Q: The target is an HTH iclR-type domain-containing protein from Gammaproteobacteria.

Target sequence: MIEDDDTHRLQQALAALQAACPELDPSAVVVLLATREYRATGRDKGINTALLAQQLGFEHAMVYRAATELETRGYISSTPVGGASPALRLMPL

Starting minibinder: SGISFDELLDGSREVVKRGKKKYPKNPWRQRAGDLLEDHIKRIKKKRLKSPIVLETARLIALLAFKGTPEDEEIEELFRRYAER

In silico complex, binder last:
């Protein structure tokens, strides 16, 4: 559950990302923030793009595209998730 | 005293539309505003009431309208929704 103090922290982190990464599309900034927040929860594995899309309320194709932009620019690394469905596991760099 | 889920989404969408017209020469705000409009439309269509989904909408609103009255208007709608 997100509290008001956590909301303020996330807003500050988002503003800092926007300032530091002016070349990123707004969708990529949001996906990057979420990828970093997921990893900060102490999980050994990164979040996959399908789960991230579900949790944030985005279409998977948009998240996949944003992740590709982030990896191309060096903000994350990705590995394919096994199976038939195209999904990526995202690790912040 | 508060507002409904549909009032939150409809009100926020109207603020976004007005904000995009008000700041037409800022490409970042235009792209973030488009993202927010699409996100609100999807939230309403699929009835996505998850706190994380709604917080994501608030974060996109910040990207689009930080430092403007429109940001404050959207935040106020979310506060009123939370008061239910």
């Amino acid at each position: 559950m997100i509290e008001d103090d956590d909301t303020h922290r996330l807003q500050q982190a988002l503003a800092a990302l926007q300032a530091a990464c002016p070349e990123l599309d707004p969708s990529a900034v949001v996906v990057l923030l979420a990828t970093r927040e997921y990893r900060a929860t102490g999980r050994d594995k990164g979040i996959n793009t399908a789960l991230l899309a579900q949790q944030l309320g985005f279409e998977h194709a948009m998240v996949y595209r944003a992740a590709t932009e982030l990896e191309t620019r060096g903000y994350i690394s990705s590995t394919p998730v096994g199976g038939a469905s195209p999904a990526l596991r995202l690790m912040p760099l | 005293s508060g507002i409904s889920f549909d009032e939150l989404l409809d009100g926020s969408r109207e603020v976004v539309k007005r904000g995009k017209k008000k700041y037409p020469k800022n490409p970042w705000r235009q792209r973030a505003g488009d993202l927010l409009e699409d996100h609100i439309k999807r939230i309403k269509k699929k009835r996505l009431k998850s706190p994380i989904v709604l917080e994501t909408a608030r974060l996109i609103a910040l990207l689009a309208f930080k430092g403007t009255p429109e940001d404050e208007e959207i935040e106020e709608l979310f506060r009123r929704y939370a008061e239910r």

A: All the structures and binding effects discussed here come from computation, and none has been measured.

Q: What does R42N, in the binder's second helix, do in the first round?

A: It is expected to make a stronger binder and becomes the incumbent. Asparagine keeps the hydrogen bond to the backbone of target G57 but gives up arginine's contact with target F58 and salt bridge to target E59. Binder K46 now pairs with E59, and binder H39 reaches G57. These replacements may compensate, though they don't clearly explain a gain.

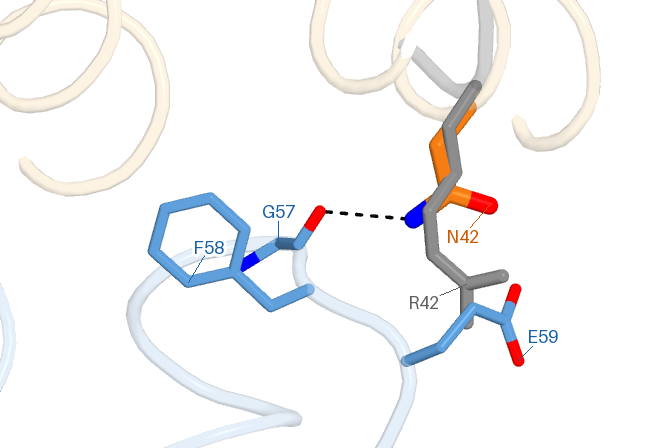
R42N beside target G57, F58 and E59, with the old side chain gray, the new one orange and target residues blue. Each close-up shows one of several predicted models, with close polar atoms joined by dashes; the description keeps to bonds found in a majority of the models.

Q: Next is T56S, in the third helix.

A: This is expected to be a much weaker binder. Threonine rests against target F58, whereas serine contacts target L56 and hydrogen bonds to its backbone. Binder V53 also loses target G57. Threonine's methyl group probably provides nonpolar contact that extra hydrogen bonding cannot replace.

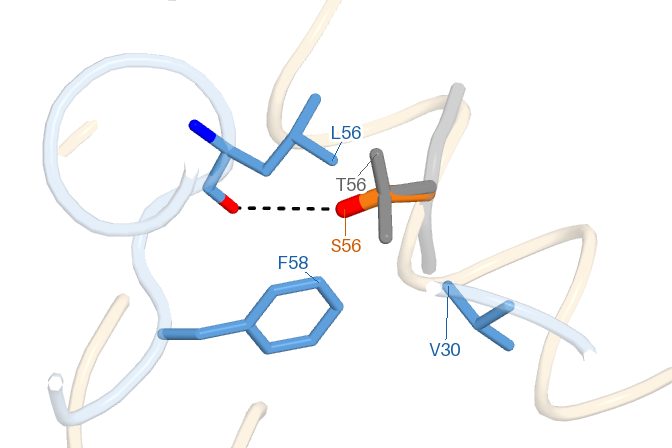
T56S with target V30, L56 and F58.

Q: What about H39D/V53G/E55D, across the second and third helices?

A: Far weaker binding is predicted, and the variant cannot be placed reliably on the target. In the incumbent, binder H39 and V53 meet the target's L56 and G57, while binder E55 hydrogen bonds to target T7. Shortening them all could strip away those contacts, but their separate effects are unknown.

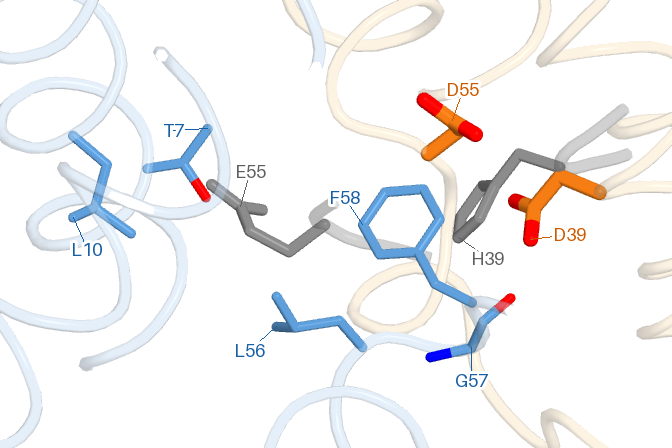
E55D and H39D laid onto the earlier design's pose, with target T7, L10, L56, G57 and F58.

Q: How does R31H/H39Q/T56I fare in those same helices?

A: The expectation is a much weaker binder. Glutamine preserves histidine's contacts, including the hydrogen bond to the backbone of target L56. However, binder H31 lacks arginine's salt bridge to target D25, and binder I56 trades target F58 for L56, as serine does. Either loss could contribute.

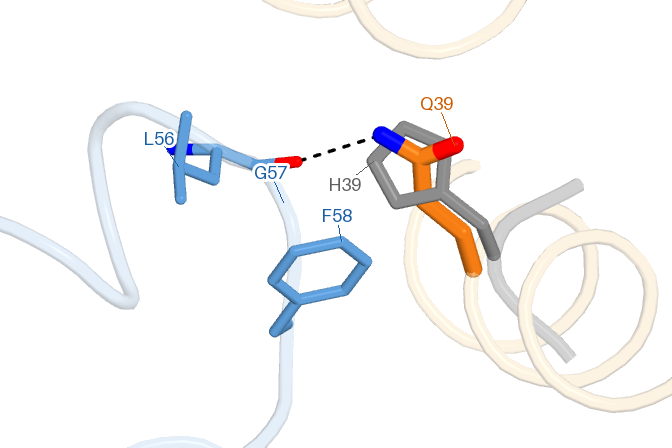
H39Q with target L56, G57 and F58.

Q: And L63N, late in the third helix?

A: It is expected to bind far more weakly. Leucine spans target L14, Q18 and P26, while asparagine retains only L14, and binder T56 slips off target F58. A polar amide seems poorly suited to this largely nonpolar patch.

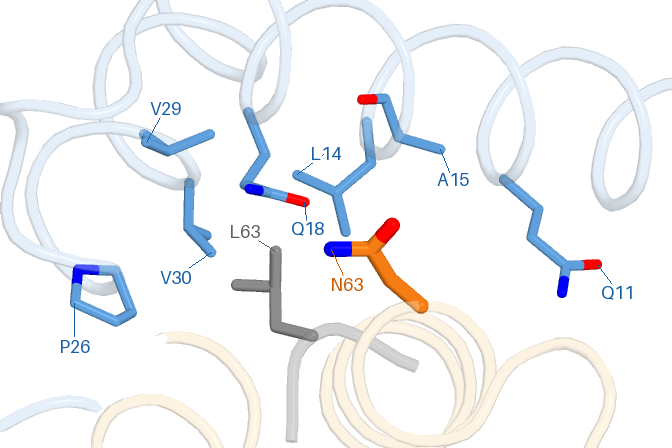
L63N with target Q11, L14, A15, Q18, P26, V29 and V30.

Q: What happens with L48Y/S50Y/L59W?

A: A much weaker binder is predicted, with no dependable bound arrangement. The binder's loop residues L48 and S50 only graze the target, but its L59, in the third helix, nestles against target L10, Q11 and L14. Tryptophan may be too bulky there, although the tyrosines could also interfere.

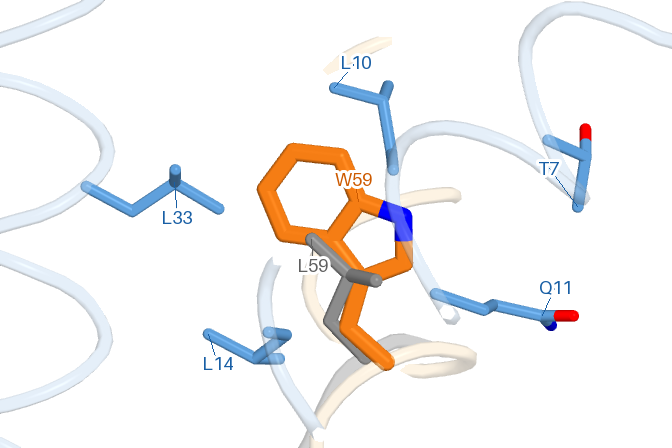
L59W with target T7, L10, Q11, L14 and L33.

Q: Then comes A32K/K46L/L48V, in the second helix and following loop.

A: Predicted binding is far weaker, and how the variant would dock is uncertain. Binder A32 lies against target P26, where lysine may not fit, and leucine cannot keep binder K46's salt bridge to target E59. Binder L48 has little contact to lose. No mutation can be singled out.

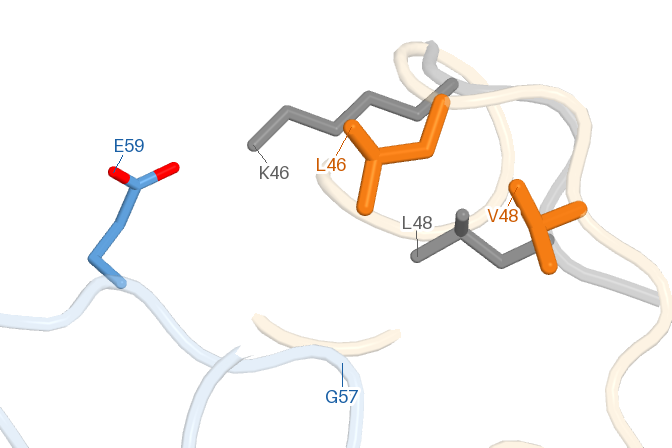
K46L and L48V laid onto the earlier design's pose, with target G57 and E59.

Q: What does E55L/R58W do in the third helix?

A: It is expected to give a much weaker binder. Leucine touches target I2 but loses glutamate's hydrogen bond to target T7. Binder R58 only brushes T7, and tryptophan finds no lasting partner. Binder W28 also loses target D25. The added hydrophobic bulk seems to buy little contact.

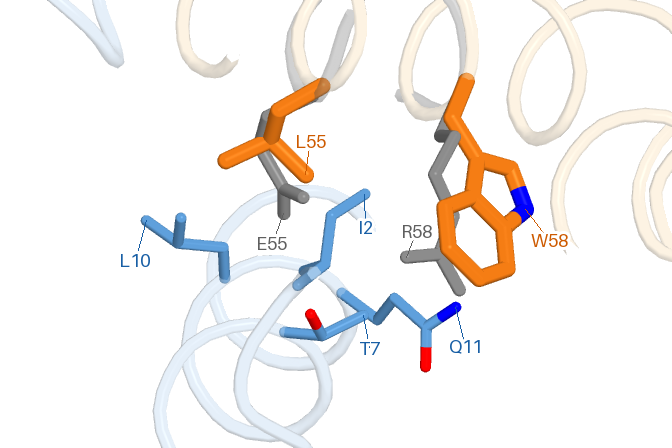
E55L and R58W with target I2, T7, L10 and Q11.

Q: What about H39T alone, in the second helix?

A: The variant is expected to be far weaker than the incumbent. Threonine still touches target F58 but loses G57 and the hydrogen bond to the backbone of target L56. Since histidine and glutamine both make that bond, threonine is probably too short.

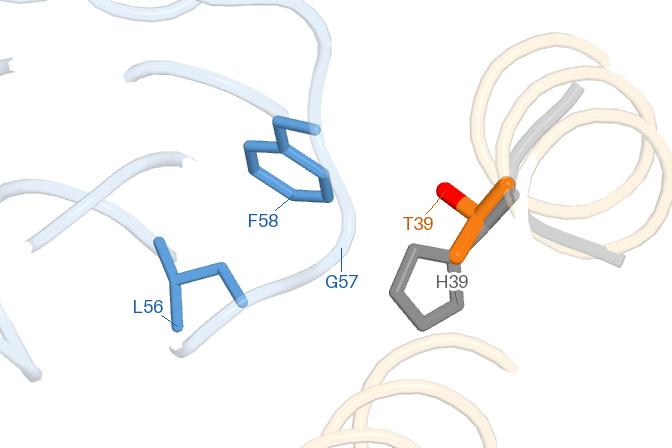
H39T with target L56, G57 and F58.

Q: And A32I, in the same helix?

A: Much weaker binding is expected, and no trustworthy complex emerges. Alanine sits directly against target P26. Together with the earlier lysine variant, this suggests there is room only for a small side chain.

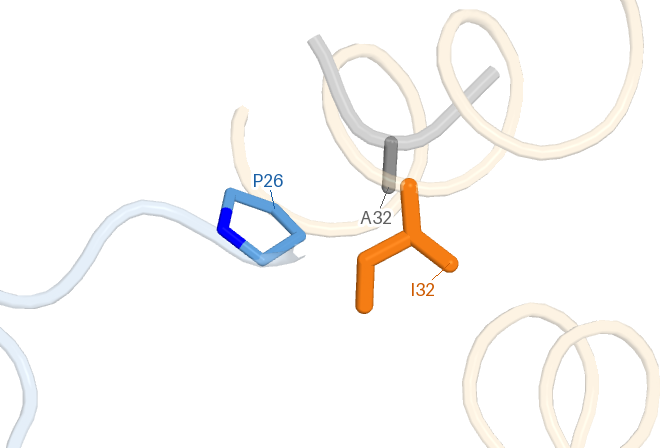
A32I with target P26.

Q: How does V53F/L59M/L62P change the third helix?

A: It yields what is expected to be a much weaker binder. Phenylalanine keeps valine's contacts, but binder M59 loses target Q11, P62 loses target L14, and L63 leaves target P26. Binder R58 gains a salt bridge to target D4, apparently not enough. Proline may distort the helix, though its effect isn't isolated.

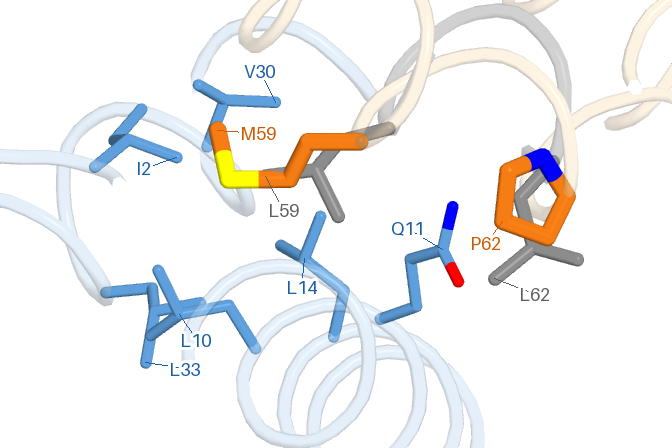
L59M and L62P with target I2, L10, Q11, L14, V30 and L33.

Q: What about L63I, in that helix too?

A: This binder is also expected to be far weaker. Isoleucine keeps target L14 and reaches V29 but, like asparagine, loses Q18 and P26. Binder W28 leaves target D25 and P26, and binder R31's salt bridge breaks. The site appears to need leucine's shape, beyond mere hydrophobicity.

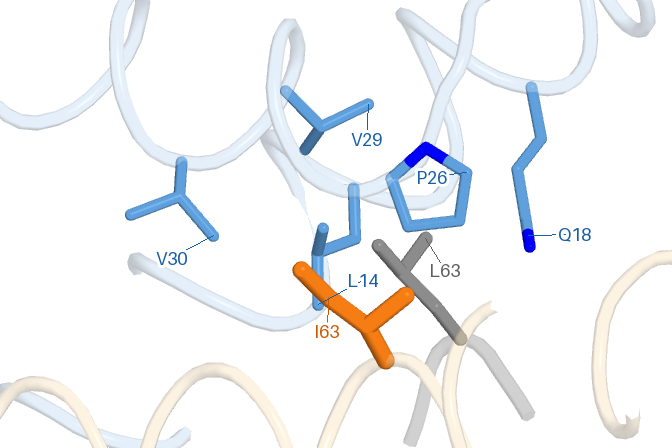
L63I with target L14, Q18, P26, V29 and V30.

Q: Next is I52M/E55M, early in the third helix.

A: The pair is expected to make a stronger binder and joins R42N in the incumbent. Binder M52 settles against target Q55 and L56, which isoleucine only skims. Binder M55 exchanges glutamate's hydrogen bond to target T7 for contact with target L10, and binder E75 gains a hydrogen bond to target Q11. Methionine's flexible, nonpolar reach plausibly helps, but the credit cannot be divided.

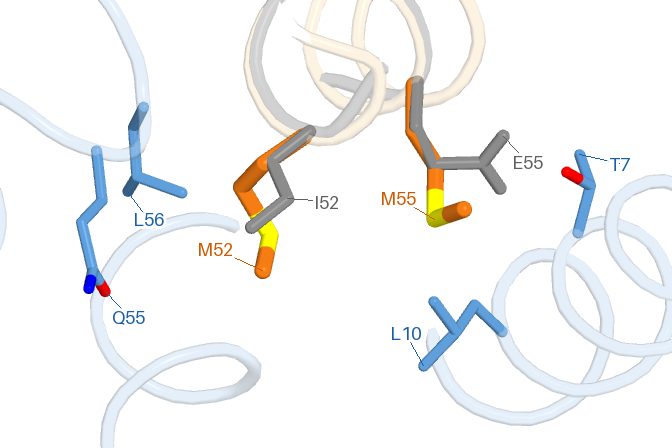
E55M and I52M with target T7, L10, Q55 and L56.

Q: What comes of W28F/L35W/P51N, in the second and third helices?

A: Predicted binding is about the same, so the incumbent stays. Binder F28 keeps target Q18 and P26 but drops D25, W35 adds target V30 to leucine's contacts, and N51 loses proline's faint touch on target E3. Binder H39's hydrogen bond and K46's salt bridge disappear, perhaps offsetting the added contact.

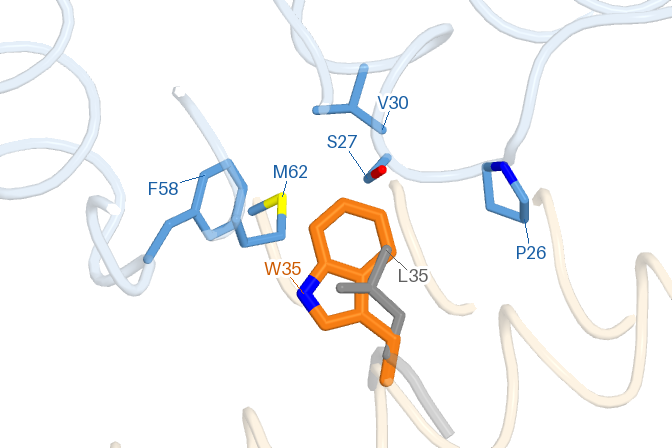
L35W with target P26, S27, V30, F58 and M62.

Q: And E75R, in the fourth helix?

A: A much weaker binder is expected. Glutamate hydrogen bonds to target Q11, while arginine makes no steady contact with the target. Losing that acceptor may matter, as may reversing the charge near the binder's own basic residues.

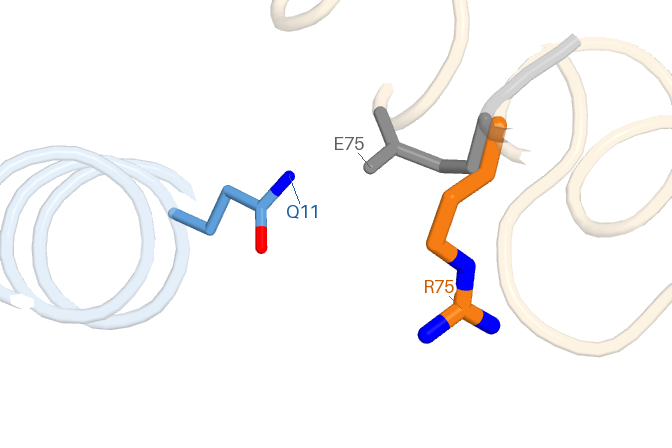
E75R with target Q11.

Q: What about K66R, in the loop after the third helix?

A: No real change in binding is expected, and it isn't kept. Arginine leans on target A15, which lysine scarcely reaches, and binder L62 gains target L14. This edge position seems to accept either long, basic residue.

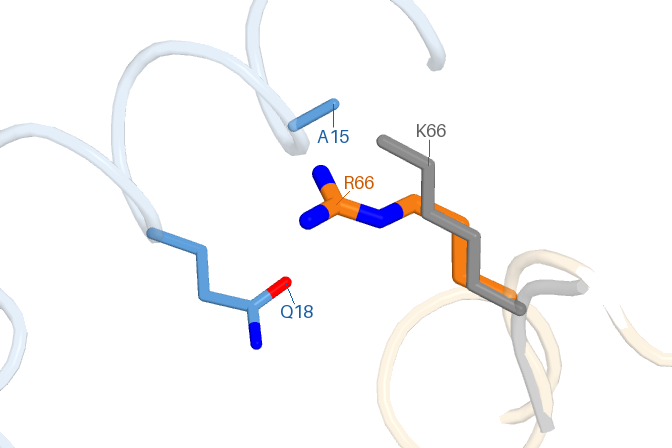
K66R with target A15 and Q18.

Q: How does E14K/W28Y/N42R do, in the first and second helices?

A: It is expected to be a stronger binder and becomes the incumbent, retaining both methionines. Binder position 14 has no steady target contact either way. Binder Y28 keeps target Q18 and P26 but drops D25. Binder R42 regains target F58 and takes over the E59 salt bridge from binder K46. This reverses the first round's favorable mutation, so either arginine's value depends on context or the other mutations supply the gain.

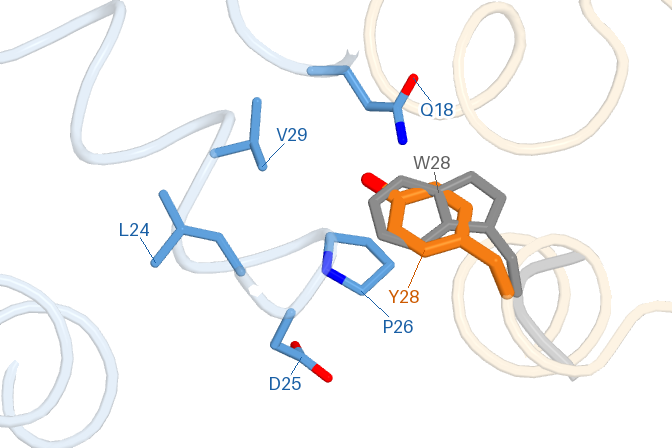
W28Y with target Q18, L24, D25, P26 and V29.

Q: What does P27E/R31K do in the second helix?

A: It is expected to bind about as well, and the incumbent stands. Neither proline nor glutamate at binder position 27 engages the target steadily. Lysine preserves arginine's salt bridge to target D25 and contact with P26, suggesting that either positive residue serves.

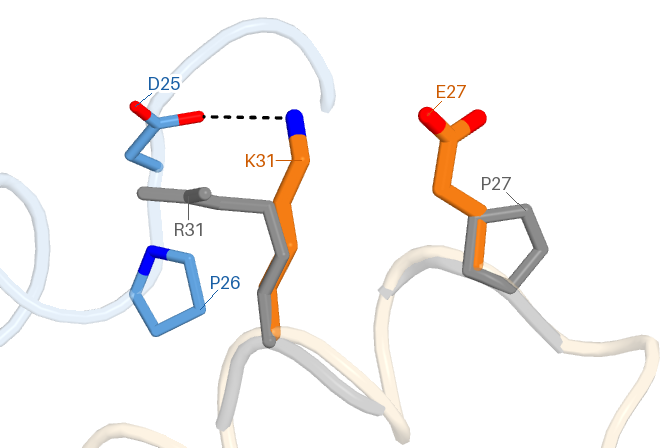
R31K and P27E with target D25 and P26.

Q: Which design is best overall?

A: The one carrying E14K/W28Y/I52M/E55M, with R42 restored. It is expected to be a much stronger binder than the start, and its interface is predicted with confidence.

Final sequence: SGISFDELLDGSRKVVKRGKKKYPKNPYRQRAGDLLEDHIKRIKKKRLKSPMVLMTARLIALLAFKGTPEDEEIEELFRRYAER

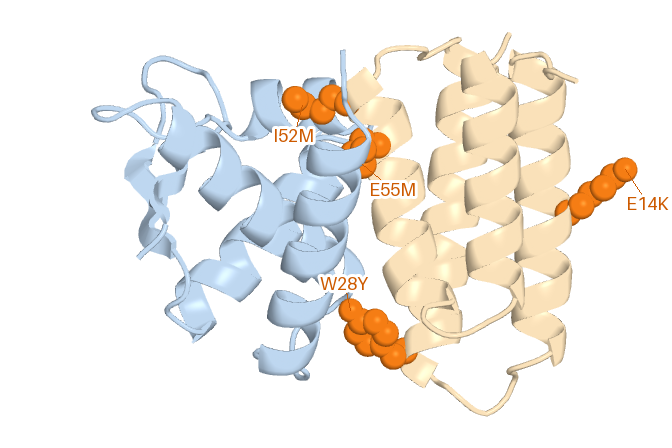
The final complex, with the target pale blue, the binder pale orange and side chains that differ from the start as orange spheres.

Q: What does this target want from a binder?

A: The predictions favor closely fitted nonpolar contacts from the second and third helices. Around target P26, they favor a small A32, an aromatic residue at binder position 28, a hydrophobic one at 35, and arginine or lysine at 31 to pair with target D25. Along the target's T7 to Q18 helix, they favor binder M55, L59, L62 and especially L63, with binder E75 hydrogen bonding to target Q11.

At the target's Q55 to E59 stretch, they favor binder M52, with binder T56 and I60 against target F58. Binder H39 and either arginine or asparagine at 42 supply hydrogen bonds to the target backbone, and binder R42 or K46 pairs with target E59.

The predictions argue against bulk at binder position 32, shortening 39 or 56, a polar or beta-branched residue at 63, and reversing the charge at 75. Tryptophan at 59 and proline at 62 also look risky, though each appears only alongside other mutations.